Reshaping a minibinder for a phage-like protein

The target is a phage-like protein, or possibly one domain of it. Its binding site combines helices and loops, mixing nonpolar side chains with polar and charged ones.

Target sequence: MTYRNVVSAVVRALAAETINSAGGCDFEPKVQCAKQKGEIVGKEAAFLTDCWVFGRLHKGLEASQWRALVAKFSTHTDRKHAAIAELTRAIRSPAPERFRHCAVVTWALPKLPGVEGKRSTNVLPAAWYELDNWSDEPHPIKTQERWRREIRKSLESAVDNALQAAQEILDQEDLIGTEAA

Starting binder: MWTEEERKNLALFIRRSFEIFGSPSEEAYKNFIKWLKSIFKKMKLSEEDREFVEEIMEELKEQR

The predicted pose of the binder on its target:
Amino acid sequence: MTYRNVVSAVVRALAAETINSAGGCDFEPKVQCAKQKGEIVGKEAAFLTDCWVFGRLHKGLEASQWRALVAKFSTHTDRKHAAIAELTRAIRSPAPERFRHCAVVTWALPKLPGVEGKRSTNVLPAAWYELDNWSDEPHPIKTQERWRREIRKSLESAVDNALQAAQEILDQEDLIGTEAA
Amino acid sequence: MWTEEERKNLALFIRRSFEIFGSPSEEAYKNFIKWLKSIFKKMKLSEEDREFVEEIMEELKEQR
């Protein structure tokens, strides 16, 4: 079985870990029983592959690379926010640290687009997406826009680096379908 | 009124921000709380959202 691309593999691996850490439901018992051959079906086999990929990526990636992927793609809320905090400490920017934290979290938890005439749905309350709220001192709006843009560019570069490393790991296992770069 | 996802993410963001900016000293705590309150004052909070905010604020007070 193969993944469509490295992003799909990472997203599914992190989602599978979220399901396991939540204490499970039907999946958790079936995953534990997956050692009983002959009872594994296509959906459960895919989940086991996702769990295996999680383990390989967590061990094979550098800590900074792993945190970039967790911050961007994880559905485990606690772990996502922990990774966001660590990225905030690592980001090199002239912006104040509080500004940097707000920039990282709003990058990791972007506004959701609106659907069918409804306003977009935020994953944080709307006020946190307003640039004016990211610091307790006034700064020119053009400066704040530049800081946000540069921080986001740095974050995307870190994610791209981590995805490239993840691609190399998973290519060794023949788990990624063929894609042009 | 905030969704459950918004409340969970807001609480975790505030807790992590507090660890970074609000816990090192009494002055840092006061500045952090002042900043949060300035943002919340700009919002039209439902009764349920206000109660959630008050619970978070009490949690931070206990953690300082």
């Amino acid at each position: 079985m193969t993944y469509r691309n490295v992003v799909s593999a990472v997203v599914r691996a992190l989602a599978a870990e979220t399901i396991n850490s939540a204490g499970g439901c039907d999946f958790e018992p079936k995953v534990q029983c997956a050692k009983q051959k002959g009872e594994i079906v296509g959906k459960e086999a895919a989940f086991l592959t996702d769990c295996w990929v999680f383990g390989r990526l967590h061990k094979g990636l550098e800590a900074s690379q792993w945190r970039a992927l967790v911050a961007k793609f994880s559905t485990h809320t606690d772990r996502k926010h922990a990774a966001i905090a660590e990225l905030t400490r690592a980001i090199r920017s002239p912006a104040p640290e509080r500004f940097r934290h707000c920039a990282v979290v709003t990058w990791a938890l972007p506004k959701l687009p609106g659907v069918e005439g409804k306003r977009s749905t935020n994953v944080l309350p709307a006020a946190w997406y307003e640039l004016d709220n990211w610091s307790d001192e006034p700064h020119p709006i053009k400066t704040q826009e530049r800081w946000r843009r540069e921080i986001r560019k740095s974050l995307e570069s870190a994610v791209d680096n981590a995805l490239q490393a993840a691609q190399e790991i998973l290519d060794q296992e023949d788990l990624i379908g063929t894609e042009a770069a | 009124m905030w969704t459950e996802e918004e409340r969970k993410n807001l609480a975790l963001f505030i807790r992590r921000s507090f660890e970074i900016f609000g816990s090192p000293s009494e002055e840092a705590y006061k500045n952090f709380i002042k900043w949060l309150k300035s943002i919340f004052k700009k919002m039209k909070l439902s009764e349920e959202d206000r109660e959630f905010v008050e619970e978070i604020m009490e949690e931070l007070k206990e953690q300082r």

Every structure and every effect on binding here is computed, with nothing measured. Residues numbered up to 64 belong to the binder, and higher numbers to the target. Each design modifies the current lead, initially the starting binder.

Problem: Is binding weaker or stronger with glutamate in place of Lys61?

Solution: Neither, by prediction, so the lead stays. The swap reverses a charge on the binder's third helix, where neither side chain keeps contact with the target.

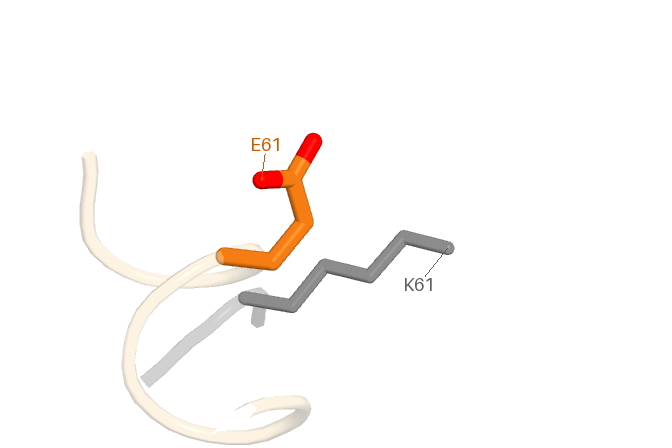
Glutamate (orange) in place of Lys61 (gray), with no target residue (blue in other close-ups) near enough to draw. In every panel, a dashed line is a polar contact in that particular model; the text follows the consensus of the predictions, so the two can differ.

Problem: What's the binding verdict on tyrosine in place of Glu6?

Solution: Unfavorable, with weaker predicted binding. On the first helix, Glu6 rests against the target loop from Asn122 to Pro125. Tyrosine adds a hydrogen bond to the Val123 backbone, but Trp2 loses Pro125 and Asn9 loses Leu109. The bulky ring may unsettle its neighbors.

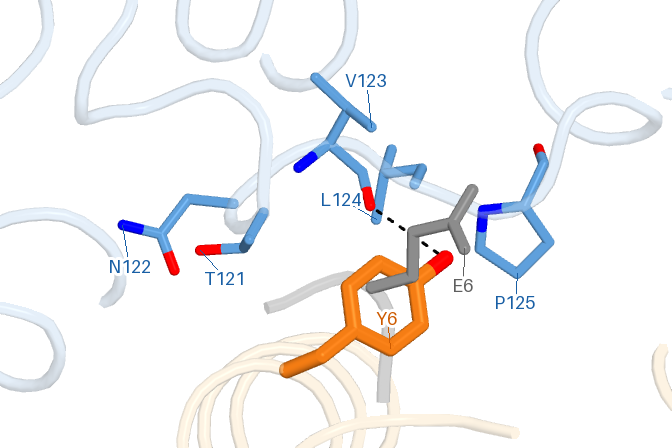
Tyrosine in place of Glu6, with target residues Thr121 to Pro125.

Problem: What is the net effect of alanine in place of Leu12?

Solution: A predicted gain in binding, making this the current lead. Leucine reaches from the first helix to the target's Thr77, Asp78 and His81, while alanine meets only His81. A large greasy side chain may be a poor match for that polar patch.

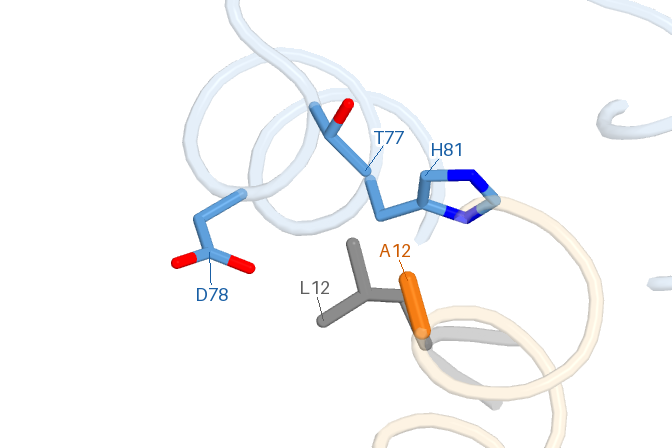
Alanine in place of Leu12, with target Thr77, Asp78 and His81.

Problem: Is binding gained or reduced with proline in place of Glu5, tyrosine in place of Glu6 and alanine in place of Asn9?

Solution: Greatly reduced, the prediction says. Alanine gives up Asn9's hydrogen bonds to His81 and the Val123 backbone. Tyrosine still meets the target loop, while proline has no lasting contact and could distort the first helix. Their shares of the loss cannot be separated.

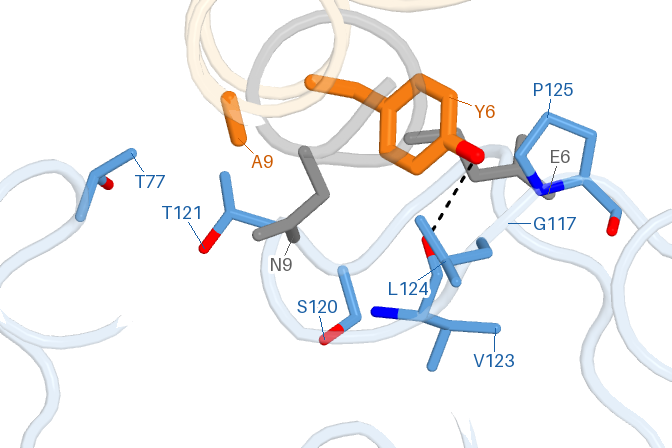
Tyrosine in place of Glu6 and alanine in place of Asn9, with target Thr77 and Val123 to Pro125.

Problem: Is binding weaker or stronger with methionine in place of Glu6?

Solution: Stronger, as modelled, and this becomes the current lead. Methionine lies along Val123, Leu124 and Pro125, as glutamate does, and also reaches Asn122. Met43 gains Pro125 and Trp128, though Asn9 loses its hydrogen bond to Val123. A flexible, uncharged chain plausibly suits this largely nonpolar stretch.

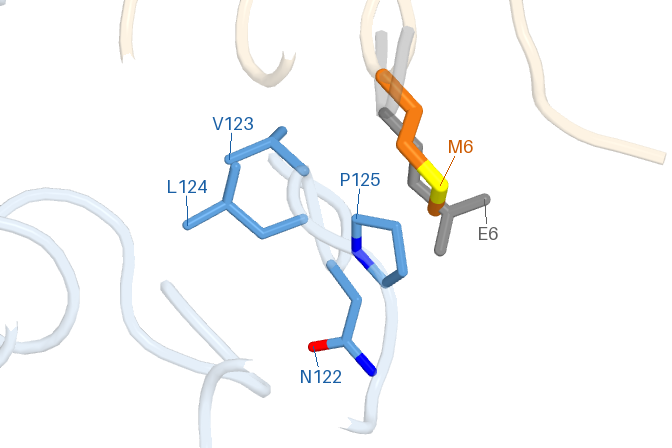
Methionine in place of Glu6, with target residues Asn122 to Pro125.

Problem: What's the verdict on serine in place of Asn31?

Solution: Indifferent, with no real change in predicted binding, so the lead keeps asparagine. Either side chain hydrogen-bonds from the second helix to the target's Arg98 and Asp136.

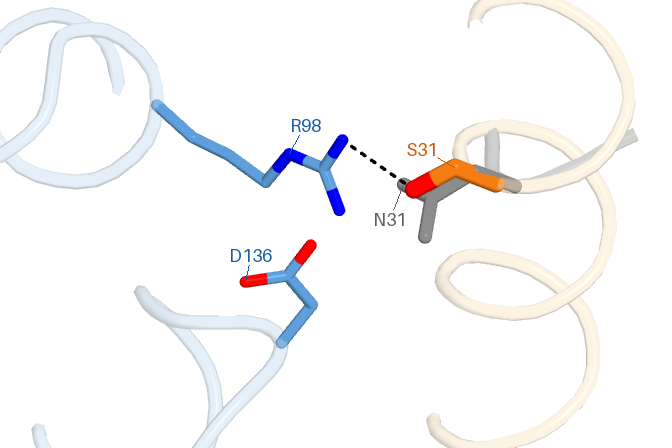
Serine in place of Asn31, with target Arg98 and Asp136.

Problem: What is the net effect of phenylalanine in place of Glu5, leucine in place of Ser17 and arginine in place of Trp35?

Solution: A large predicted loss. The binder cannot be placed reliably, so only the old contacts offer clues. Glu5 merely grazes Val123, but Ser17 makes a hydrogen bond to His101 that leucine's side chain cannot. Trp35, on the second helix, sits against Arg98, Cys102 and Trp128, where arginine might suffer repulsion from Arg98.

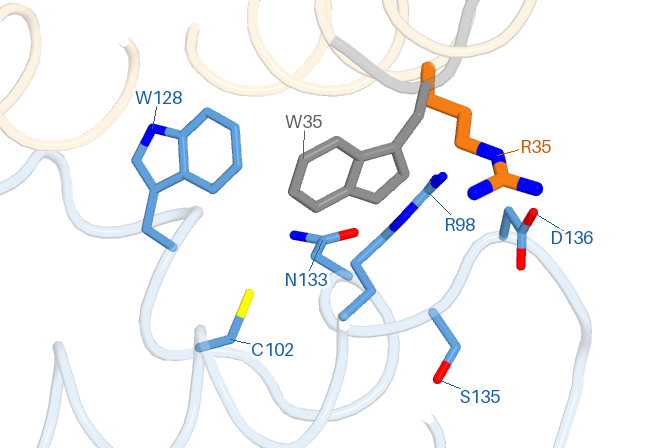
Arginine in place of Trp35, overlaid on the earlier design's pose, with target Arg98, Cys102, Trp128 and Asp136.

Problem: Is binding gained or reduced with alanine in place of Arg16?

Solution: Reduced, by computation. Arginine stretches from the first helix across the target's His81 and Ala82, while alanine scarcely reaches that helix. Ile20 also loses Glu97 and His101. Side-chain length seems useful here.

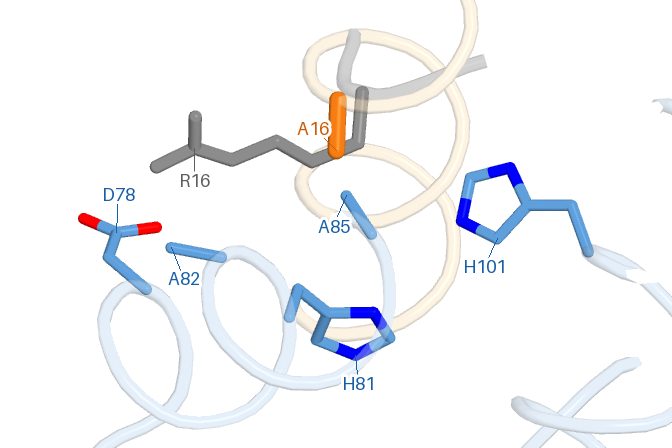
Alanine in place of Arg16, with target Asp78, His81, Ala82 and Ala85.

Problem: Is binding weaker or stronger with glutamine in place of Met6?

Solution: Weaker in the prediction, so methionine stays. Glutamine hydrogen-bonds to the Asn122 backbone and keeps Val123 but lets go of Leu124 and Pro125. Since the side chains are similar in size, methionine's nonpolar character probably matters.

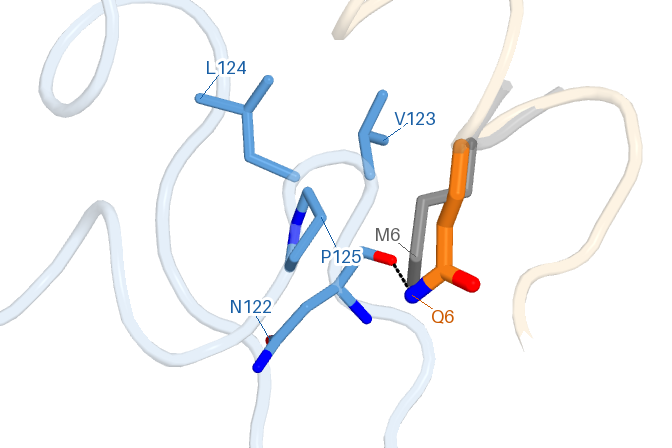
Glutamine in place of Met6, with target residues Asn122 to Pro125.

Problem: What's the verdict on leucine in place of Ile20, glycine in place of Pro24 and serine in place of Asn31?

Solution: Favorable, with stronger predicted binding, and all three enter the current lead. At the end of the first helix, leucine retains Ala85, Glu97 and His101 and extends to Thr88 and Arg89. Loop position 24 has no lasting contact either way, and serine bonds to Asp136 but no longer Arg98. Leucine's reach is a tempting explanation, but no design tests it alone.

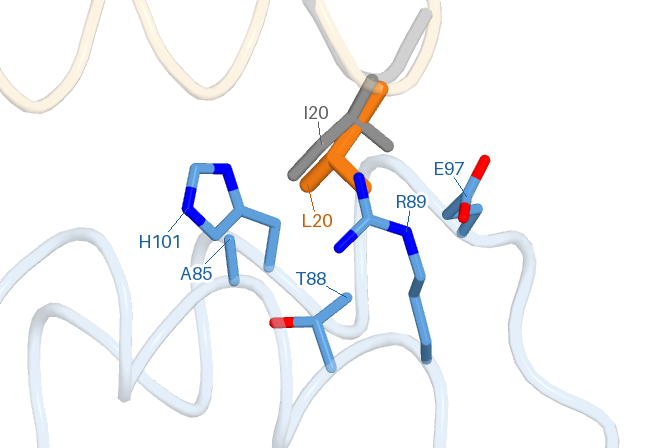
Leucine in place of Ile20, with target Ala85, Thr88, Arg89, Glu97 and His101.

Problem: What is the net effect of valine in place of Leu20, isoleucine in place of Phe21 and tyrosine in place of Phe40?

Solution: A large loss in computed binding. The shorter valine drops Thr88 and His101. Isoleucine still meets Glu97 and Arg98, and tyrosine still meets Trp128, although their altered shape or polarity could also contribute.

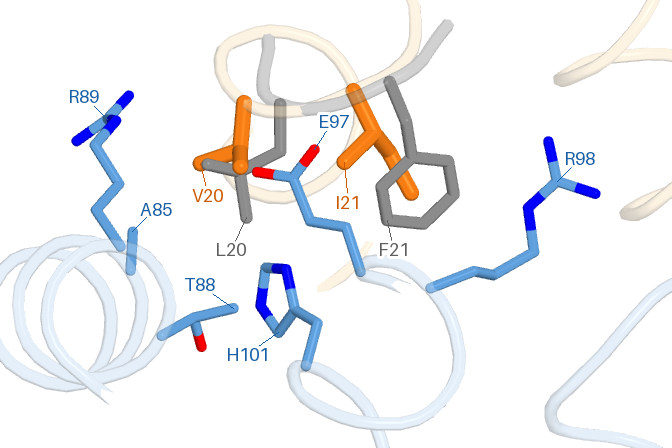
Valine in place of Leu20 and isoleucine in place of Phe21, with target Thr88, Glu97, Arg98 and His101.

Problem: Is binding gained or reduced with tyrosine in place of Trp35?

Solution: Reduced, as predicted. Tyrosine preserves the Arg98 contact and the hydrogen bond to the Asn133 backbone, but loses Cys102, Trp128 and Asp136. Ser17's bond to His101 also disappears. Tryptophan's broader ring system appears to fill this spot better.

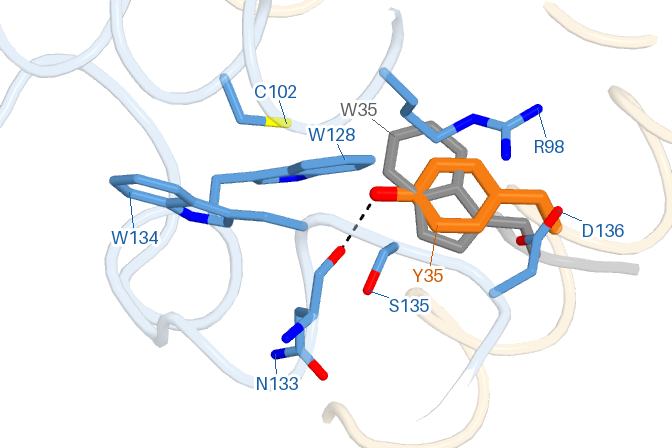
Tyrosine in place of Trp35, with target Arg98, Cys102, Trp128, Asn133 and Asp136.

Problem: Is binding weaker or stronger with valine in place of Met6, methionine in place of Arg16 and lysine in place of Leu20?

Solution: Much weaker, as modelled. Valine holds only Pro125, methionine leaves His81 and Ala82 while picking up His101, and charged lysine just brushes the surface leucine covers. Any of these could contribute.

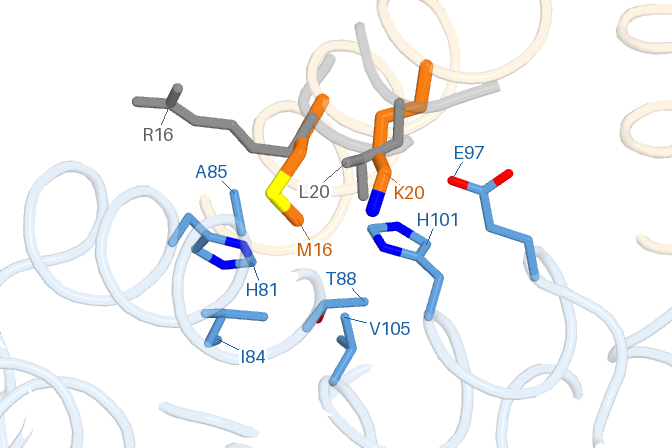
Lysine in place of Leu20 and methionine in place of Arg16, with target His81, Ala85, Glu97 and His101.

Problem: What's the verdict on phenylalanine in place of each of Trp2, Arg16 and Trp35?

Solution: Very unfavorable, with far weaker predicted binding. Positions 2 and 16 keep their partners. Phe35 gains Trp134 but loses Cys102, Trp128 and the Asn133 hydrogen bond. That echoes the tyrosine result, though the other swaps may share responsibility.

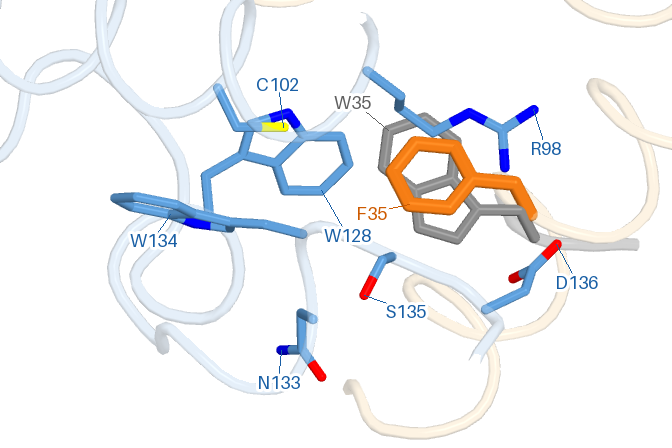
Phenylalanine in place of Trp35, with target Arg98, Cys102, Trp128, Asn133 and Trp134.

Problem: What is the net effect of phenylalanine in place of Arg16, isoleucine in place of Leu20 and leucine in place of Ile39?

Solution: A large predicted loss, leaving the lead unchanged. Position 16 loses Ala85, and position 20 loses Thr88 and Arg89. Leu39 keeps Trp128 and Asn133, but nearby Trp35 and Leu36 slip off Trp128. The damage may be spread across both helices.

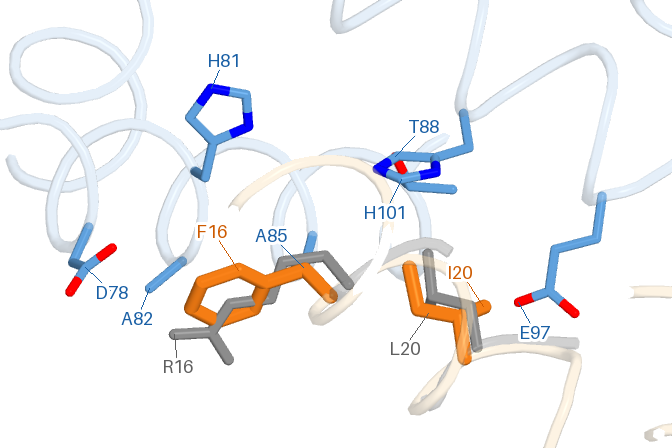
Isoleucine in place of Leu20 and phenylalanine in place of Arg16, with target His81, Ala85, Thr88 and His101.

The best design overall carries Met6, Ala12, Leu20, Gly24 and Ser31. It is predicted to bind far better than the start, with a confidently modelled interface.

Final sequence: MWTEEMRKNLAAFIRRSFELFGSGSEEAYKSFIKWLKSIFKKMKLSEEDREFVEEIMEELKEQR

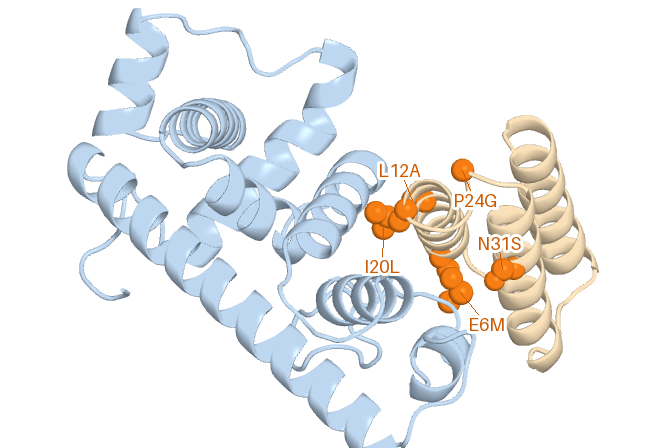
The final complex, with the target pale blue, the binder pale orange and changed side chains as orange spheres.

The predictions favor a binder that covers this site with two helices. On the first, they favor flexible, nonpolar methionine at position 6 against the target's Val123 to Pro125, small alanine at 12 and long arginine at 16 beside His81. Leucine at 20 spans Ala85 to Arg89 and nearby Glu97 and His101, though its support comes only from combined swaps. Phe13 nestles among His101, Cys102, Val105 and Trp128, while Asn9 and Ser17 hydrogen-bond to the target's histidines, but none of these three is tested alone.

On the second helix, the predictions favor tryptophan at 35, which joins Leu36, Ile39, Phe40 and the loop's Met43 around the target's Trp128. Position 31 accepts either asparagine or serine. They argue against tyrosine, glutamine or glutamate at 6, bulky leucine at 12, trimming 16 to alanine, and a smaller ring at 35.